# A Seminar on the Arginine-Rich Face of an Actinomycete Single-Stranded DNA-Binding Protein

Let's begin with one arginine. It sits in a loop of our target, the single-stranded DNA-binding protein from Actinomycetes, and in the starting pose several binder side chains crowd around it, two of them with acidic groups. Proteins of this family coat exposed single-stranded DNA, so a positively charged, aromatic surface is no surprise.

The binding effects discussed here are computed inferences, and so are the structures; nothing has been measured.

Target sequence: MDEQNEQRQERAKLRPRQALVGYIDSEPRLTYGQSGVPRLYTRVGVEHFRRDGEDSFVKTGTTFHDMVLFRKTAEEASQKFQQDDRFVAQGYVREFTDQHGNEREEFVATKIGHDMMWTPYTVDRAPQQEAPQREAPGLNRSQAIERDDRPAQQHEPAVMSH

Starting binder sequence: GAAERLRRLMEEARRALRALAEKYRLTEEIERILERLIEEAAEQGLIENVLSEFYIGLDEPNAELHDGFFRGVAQFMSRELRREFERAVREFQQ

The predicted pose of the binder on its target:
């Protein structure tokens, strides 16, 4: 009897999850809470459209929402996203009551990437290096050549400059 | 690979849960229910969502855990687990 196989096949059904598509509206802010876990906050814009013809759409406005990320994704996003960048993020809407008793919502993103139709980028396909012990850091020149955005990638020590 | 990454996420979630339990003095019943949530979430690909709610709870500046945390984690529970959780939370809040 193949009942277990049928159950396994049922569990393998496609289950898509929520995504938010929008742009970064405020400068992302990276902080560390009491847990010590990184947290990134940004305000995001979501543009809205309405059909006004069979093949025609008009923009009706933009709404703004709070977005937060945690963990390594928050640190990476703080270095890779800036105002006006277009993104696609997977996550969920969290509803909560703020300190004034008002109901609020935010998008908690667990995955985020640039919307590549707005932001061209090059994918680094170099083999992943094993974690080396202590050696001269400048030996990875091939990656620097392949990614010609070193100042943004090496990120200014903005936290230290303040 | 992917199985190892999932295992590490589950271990991180269990550590975060232990920290929550210590900070807020959660009952053993609530801890057991949240352990089952970790297992359900891993199967459903929701482990990072549960982790986010756990860190939100850990980062609260207050000494008390309030309804926002319980609502946040409950949204990822199966219906049966959620019923158990809501009962246990009601007892915890008395």
């Amino acid at each position: 009897m193949d009942e277990q196989n049928e159950q396994r096949q049922e569990r393998a059904k496609l289950r898509p999850r929520q995504a938010l598509v929008g742009y970064i509206d405020s400068e992302p802010r990276l902080t560390y809470g009491q847990s010590g876990v990184p947290r990134l906050y940004t305000r995001v814009g979501v543009e809205h459209f309405r059909r006004d013809g069979e093949d025609s759409f008009v923009k009706t406005g933009t709404t703004f929402h709070d977005m937060v990320l945690f963990r390594k994704t928050a640190e990476e996003a703080s270095q890779k996203f800036q105002q006006d960048d277009r993104f696609v993020a997977q996550g969920y809407v969290r509803e909560f009551t703020d300190q004034h008793g008002n109901e609020r919502e935010e998008f908690v993103a667990t995955k985020i990437g640039h919307d590549m139709m707005w932001t061209p980028y090059t994918v680094d396909r170099a083999p992943q290096q094993e974690a080396p012990q202590r050696e001269a850091p400048g030996l990875n020149r091939s990656q620097a050549i392949e990614r010609d955005d070193r100042p943004a990638q090496q990120h200014e020590p903005a936290v230290m400059s303040h | 690979g992917a199985a190892e990454r999932l295992r590490r996420l589950m271990e991180e979630a269990r550590r975060a849960l232990r920290a929550l339990a210590e900070k807020y003095r959660l009952t053993e019943e609530i801890e057991r229910i949240l352990e089952r949530l970790i297992e359900e979430a891993a199967e459903q690909g929701l482990i990072e969502n549960v982790l986010s709610e756990f860190y939100i709870g850990l980062d609260e500046p207050n000494a008390e855990l309030h309804d926002g945390f319980f609502r946040g984690v409950a949204q990822f529970m199966s219906r049966e687990l959620r019923r158990e959780f809501e009962r246990a939370v009601r007892e915890f809040q008395q």

## The site and the starting pose

Our arginine is the target's Arg71. Be careful, because the binder has an Arg71 too, so I always say whose residue I mean. Around the target's Arg71 lie more basic residues, Arg15, Arg17, Arg94 and Lys111; two aromatic ones, Phe70 and Tyr92; and a polar loop, Gly33 to Ser35.

The binder is a 94-residue helical miniprotein. Its helix 3 does most of the work in the model. Glu48 forms salt bridges with the target's Arg71 and Lys111, Glu53 forms one with Arg94, Tyr55 lies against Val37, Phe70 and Arg71, and Asp59 hydrogen-bonds in the 33–35 loop. From helix 1, Glu12 adds another salt bridge to the target's Arg71. Each mutant below is built on the running best, which for now is this starting design.

## Helix 1, helix 3 and the loop beyond

The first mutant is A19R, on helix 1 of the binder. It is predicted to bind about as well as the starting design, so the running best stays put. Ala19 has no lasting contact with the target. Arg19 reaches the 33–35 loop, where its side chain hydrogen-bonds to the backbone of Ser35 and rests against that residue. The new contact is visible in the model, yet it brings no predicted gain here, and the contacts do not say why.

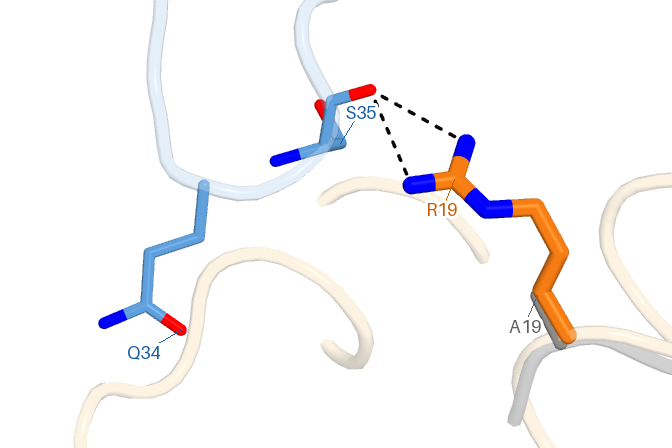
Close-up of A19R, with the old side chain in gray, the new one in orange and the target's Gln34 and Ser35 in blue. Dashes in these pictures mark polar contacts in a single prediction; a bond that most other predictions lack is treated as absent in the text.

Next comes E48R, on helix 3. This mutation is predicted to destabilize the complex severely, and it is not carried forward. Glu48 pairs with the target's Arg71 and Lys111 and also lies against Thr110. With arginine there, the model no longer settles on a trustworthy pose, so there are no new contacts to read. The likely reason is charge: a positive side chain now faces two positive residues.

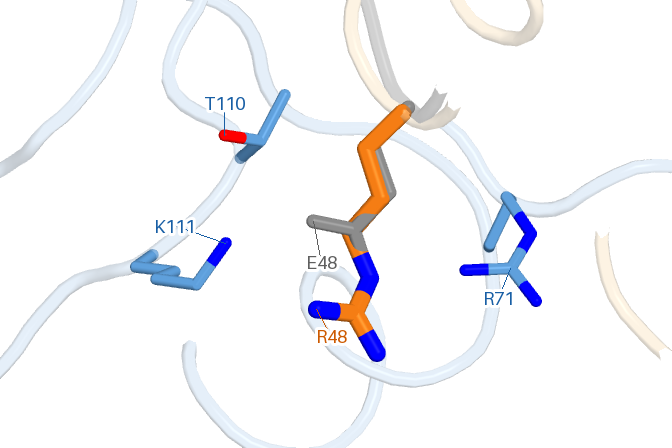
Close-up of E48R, laid onto the earlier design's pose, with the target's Arg71, Thr110 and Lys111.

The third mutant is R71K, on the binder's helix 4. In silico it performs on a par with the running best, which remains unchanged. The binder's Arg71 makes only light contact with the target's Glu95, Thr97 and Glu103, and Lys71 keeps just a light touch on Glu95. Both side chains are positive and neither is deeply engaged, which may be why the swap matters so little.

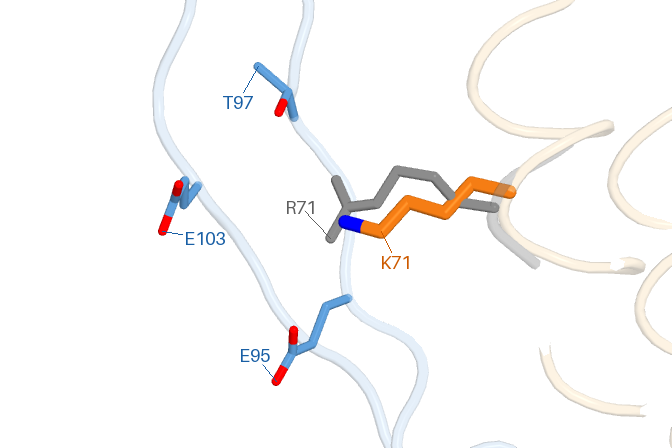
Close-up of R71K on the binder, with the target's Glu95, Thr97 and Glu103.

Now L58E, back on helix 3. Predicted affinity is far lower, and the mutation is dropped. Leu58 lies against the target's Ser35. With glutamate in its place the predicted pose is unreliable, so we can't trace what replaces that contact. A plausible inference is that a charged side chain is a poor substitute for a greasy one at this spot.

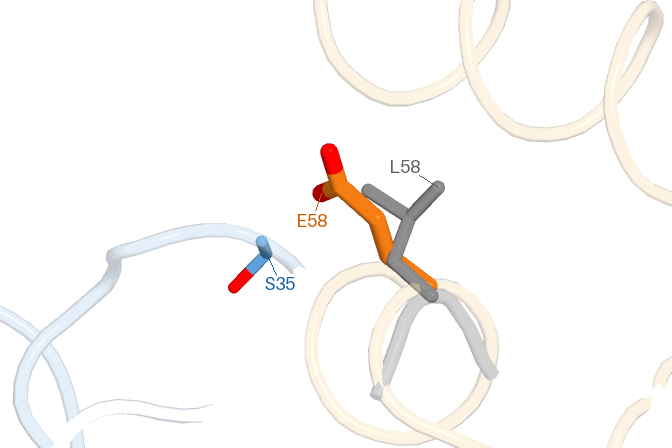
Close-up of L58E, laid onto the earlier design's pose, with the target's Ser35.

The next mutant joins two mutations, E12R + L51Y, one on helix 1 and one on helix 3. It underperforms the running best in silico by a wide margin, so the starting design still leads. Both original residues touch the target's Arg71: Glu12 through a salt bridge and packing, Leu51 through packing alone. Again the model gives no dependable pose. Setting an arginine near the target's arginine probably hurts, but the pair was made together, so the share owed to L51Y is unknown.

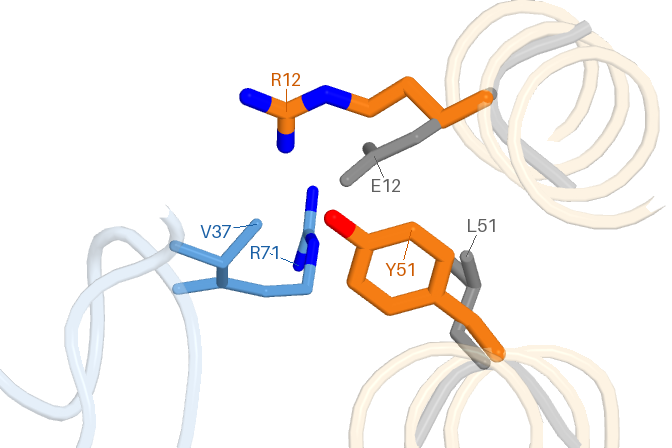
Close-up of E12R + L51Y, laid onto the earlier design's pose, with the target's Val37 and Arg71.

Then E64I, in a loop of the binder. This one is predicted to stabilize the complex, and it becomes the running best. Neither Glu64 nor Ile64 has a lasting contact with the target. The one change at the interface is elsewhere, where the binder's Arg71 now settles against the target's Glu95. Whether that accounts for the predicted gain is unclear; the contacts offer no direct explanation.

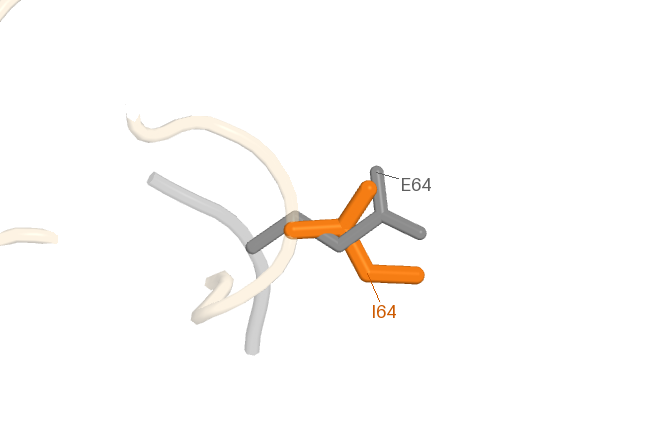
Close-up of E64I, where no target residue is close enough to be drawn.

## The core of helix 3

We return to position 58 with L58Q, now on the E64I background. The outcome is a predicted loss, and Leu58 is kept. Gln58 still lies against the target's Ser35, just as leucine does, but the binder's Tyr55 lets go of the target's Phe70. Glutamine is of similar size but polar, so the problem is more likely lost greasy character than lost reach.

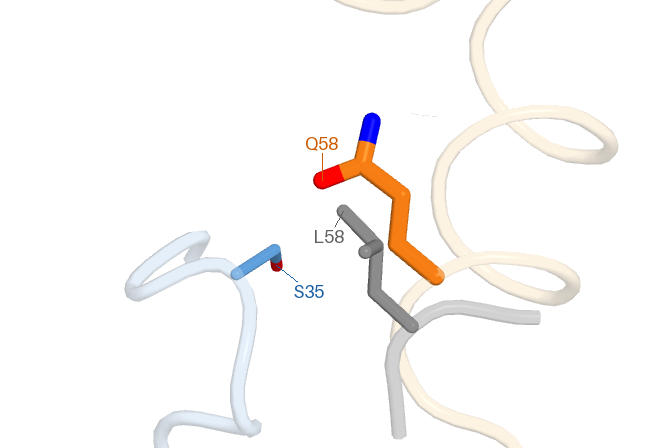
Close-up of L58Q, with the target's Ser35.

Y55W, also on helix 3, trades one aromatic residue for a larger one. Predicted affinity is lower, so the E64I design remains the running best. Trp55 keeps every partner that Tyr55 had: the target's Val37, Phe70 and Arg71. What disappears is around it, as Leu51 loses its packing against Arg71 and Leu58 its packing against Ser35. Perhaps the bulkier ring crowds its neighbors.

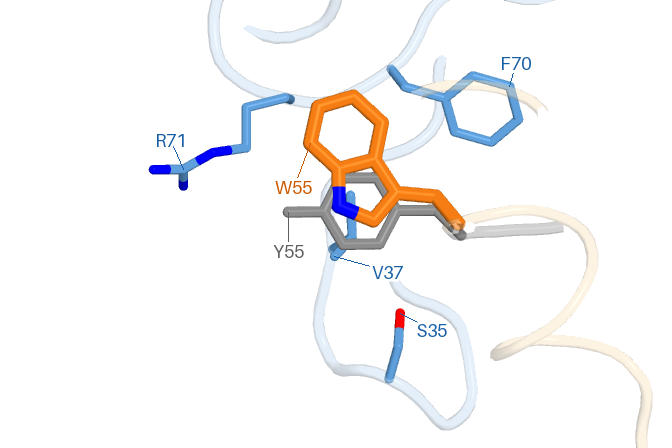
Close-up of Y55W, with the target's Ser35, Val37, Phe70 and Arg71.

What about D59S, near the 33–35 loop? In silico it is far behind the running best and goes no further. Asp59 is a busy residue: it rests on the target's Gly33, and its side chain hydrogen-bonds to the backbone of Gln34 and Ser35 and to Ser35's own side chain. Ser59 holds none of this, and Tyr55 also loses its contact with Phe70. Serine is shorter and carries no charge, which probably leaves it unable to replace aspartate.

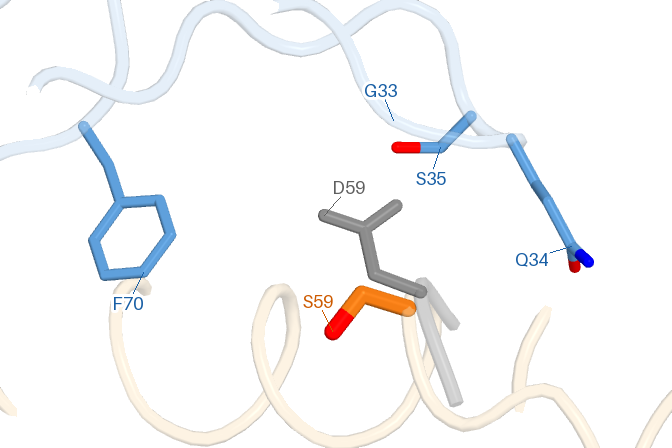
Close-up of D59S, with the target's Gly33, Gln34, Ser35 and Phe70.

The next mutant is S52M + L58S, two changes on helix 3. It is predicted to destabilize the complex strongly, and neither mutation is retained. Ser52 touches only the target's Phe70, whereas Met52 spreads over Phe70, Arg71, Tyr92 and Val108. At the other position, Ser58 merely grazes Gln34 and Ser35. So one site gains contact, the other loses it, and the total falls. Serine is small and polar, a likely poor stand-in for Leu58, but this mutant cannot tell us whether Met52 helps or harms.

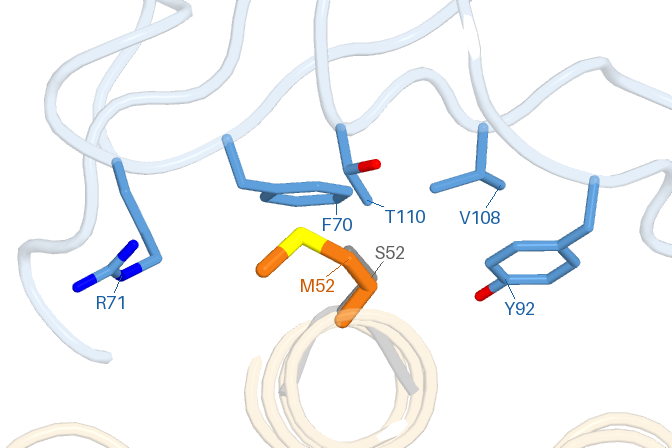
Close-up of S52M from the double mutant, with the target's Phe70, Arg71, Tyr92, Val108 and Thr110.

L9M + E53D follows, pairing helix 1 with helix 3. It underperforms in silico, and the running best holds. Met9 grazes the target's Arg71 much as Leu9 does. Asp53 keeps the hydrogen bond to Tyr92 and the packing there, and adds a hydrogen bond from its own backbone, but the salt bridge with the target's Arg94 is gone. The shorter acid may simply fall short of that arginine. Nearby, Asn49 and Ser52 gain contacts with Tyr92, while the binder's Arg71 leaves Glu95. With two mutations made at once, the blame stays unassigned.

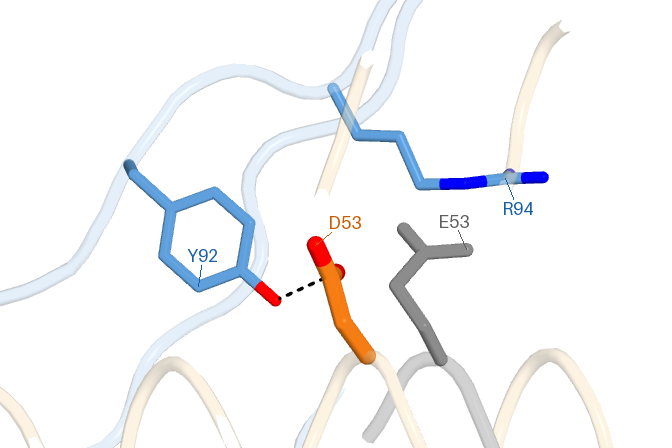
Close-up of E53D from the double mutant, with the target's Tyr92 and Arg94.

## The flanks: helices 1, 2 and 4

Q44M moves us to helix 2. Its predicted affinity is essentially level with the running best, which is left as it is. Gln44 only brushes the target's Arg17, while Met44 lies against Arg15. Methionine brings some packing but no charge to offer an arginine, which may be why the new contact earns nothing.

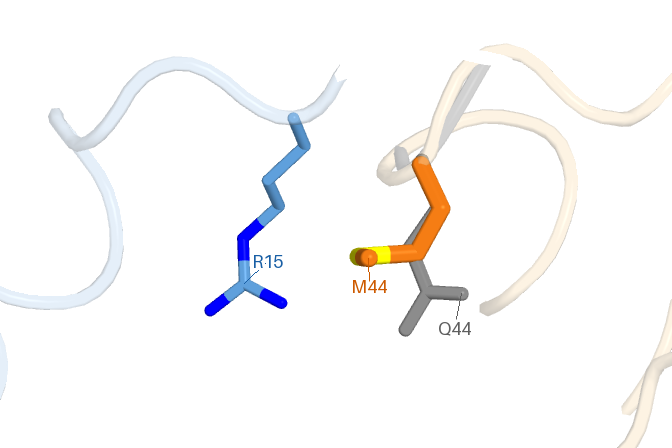
Close-up of Q44M, with the target's Arg15.

Here A19R comes back, this time on the background that carries E64I. Now it outperforms the running best in silico and takes its place. The contacts are the same as before: the side chain of Arg19 hydrogen-bonds to the backbone of the target's Ser35 and rests against that residue. The same mutation made no difference on the starting design, so its value may depend on the background, or the predictions may be noisy. The contacts can't decide between the two.

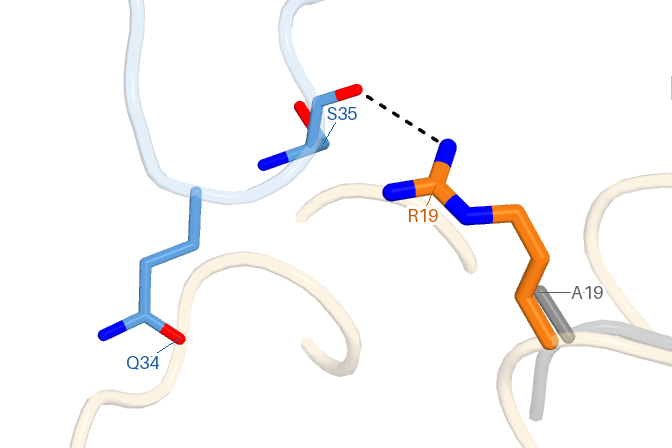
Close-up of A19R on the E64I background, with the target's Gln34 and Ser35.

E12K is next, on helix 1. It yields a predicted loss, and Glu12 stays. Glu12 packs against the target's Arg71 and forms a salt bridge with it; Lys12 only skims that residue. This time the position is changed alone, and the inference is simple: a positive side chain cannot form a salt bridge with an arginine, and is likely to be repelled by it.

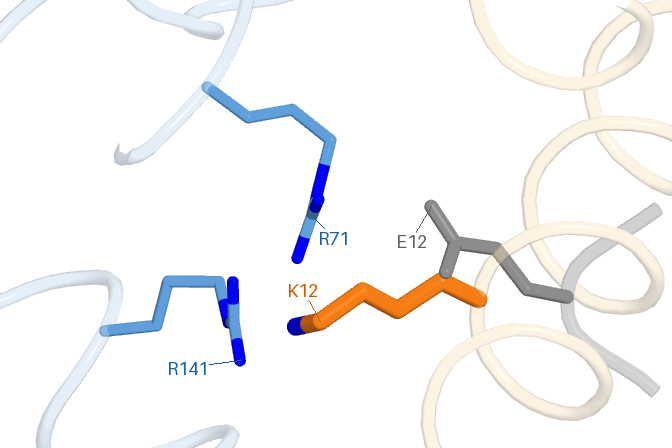
Close-up of E12K, with the target's Arg71 and Arg141.

E60Y sits in the loop after helix 3. The mutation is predicted to weaken binding, so the running best does not change. Glu60 has only a faint contact with the target's Gln34, while Tyr60 gains a hydrogen bond to Arg39. On contacts alone one would expect an improvement, so they do not explain this result.

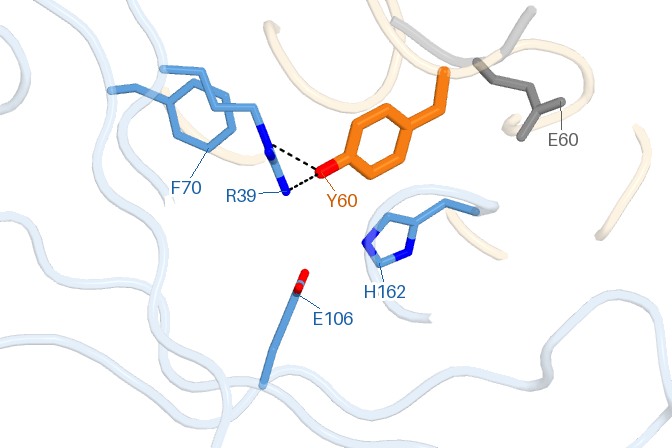
Close-up of E60Y, with the target's Arg39, Phe70, Glu106 and His162.

Now Q44E + G68N, on helices 2 and 4. The pair is predicted to stabilize the complex and becomes the running best. Glu44 forms a salt bridge with the target's Arg15, and its backbone hydrogen-bonds to Arg17. Asn68 lies against Phe96, and its side chain hydrogen-bonds to the backbone of Thr97, where Gly68 had only brushed Arg94. Glu53 gives up its packing against Arg94. An acid beside arginines and a polar side chain where there was none both make chemical sense, but the predicted gain belongs to the pair.

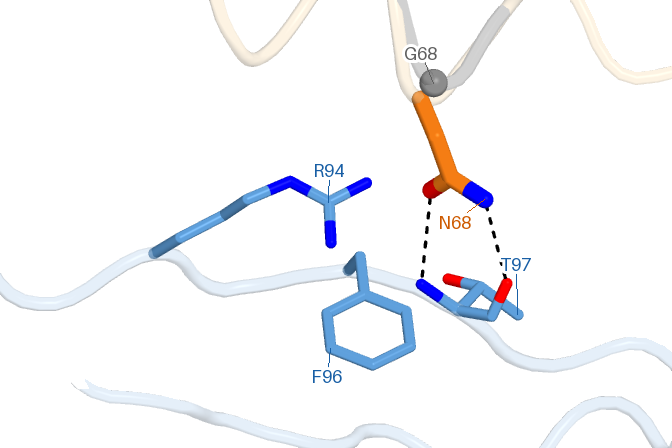
Close-up of G68N from the double mutant, with the target's Arg94, Phe96 and Thr97.

## The design that emerges

The best design overall is this running best, which carries A19R, Q44E, E64I and G68N. Its predicted affinity is far higher than the starting design's, and its modelled interface is confident.

Final binder sequence: GAAERLRRLMEEARRALRRLAEKYRLTEEIERILERLIEEAAEEGLIENVLSEFYIGLDEPNAILHDNFFRGVAQFMSRELRREFERAVREFQQ

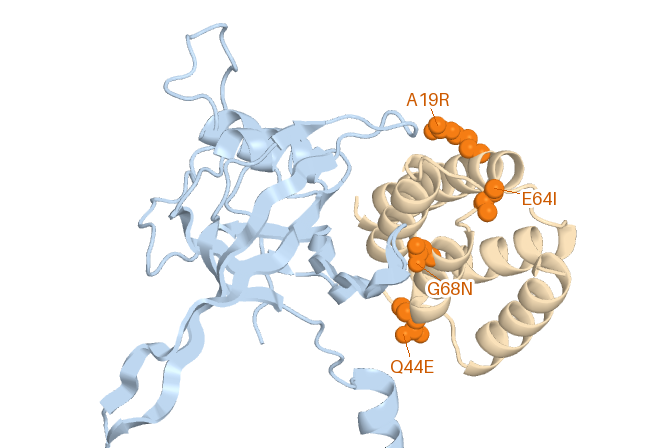
The whole final complex, with the target in pale blue, the binder in pale orange and the side chains that differ from the start as orange spheres.

## What this target wants from a binder

The predictions favor acids facing the target's basic residues. Glutamate at binder position 12 suits Arg71, and both positive replacements there rank lower, though one came with L51Y. Glutamate at 48 serves Lys111, and arginine there fares very badly. Glutamate at 53 reaches Arg94; aspartate looks weaker, but was tested only alongside L9M. At 44, glutamate near Arg15 and Arg17 is promising, though its gain is shared with Asn68.

Facing the 33–35 loop, the predictions favor leucine at 58 and aspartate at 59. Three polar replacements for Leu58 all rank lower, one of them in a double mutant, and serine cannot fill in for Asp59. Tyrosine at 55 is preferred to tryptophan over Val37, Phe70 and Arg71. Arginine at 19 can add a hold on Ser35, with a benefit seen on only one of two backgrounds.

Some positions leave questions open. Isoleucine at 64 helps in the predictions without touching the target, and tyrosine at 60 hurts despite a new hydrogen bond. Position 71 of the binder accepted lysine in place of arginine on the starting design.

What to avoid, then, is positive charge at 12 or 48, polar side chains at 58, and the assumption that more contact means a better design: Met52, Tyr60 and Met44 all gain contacts in mutants that do not improve the prediction.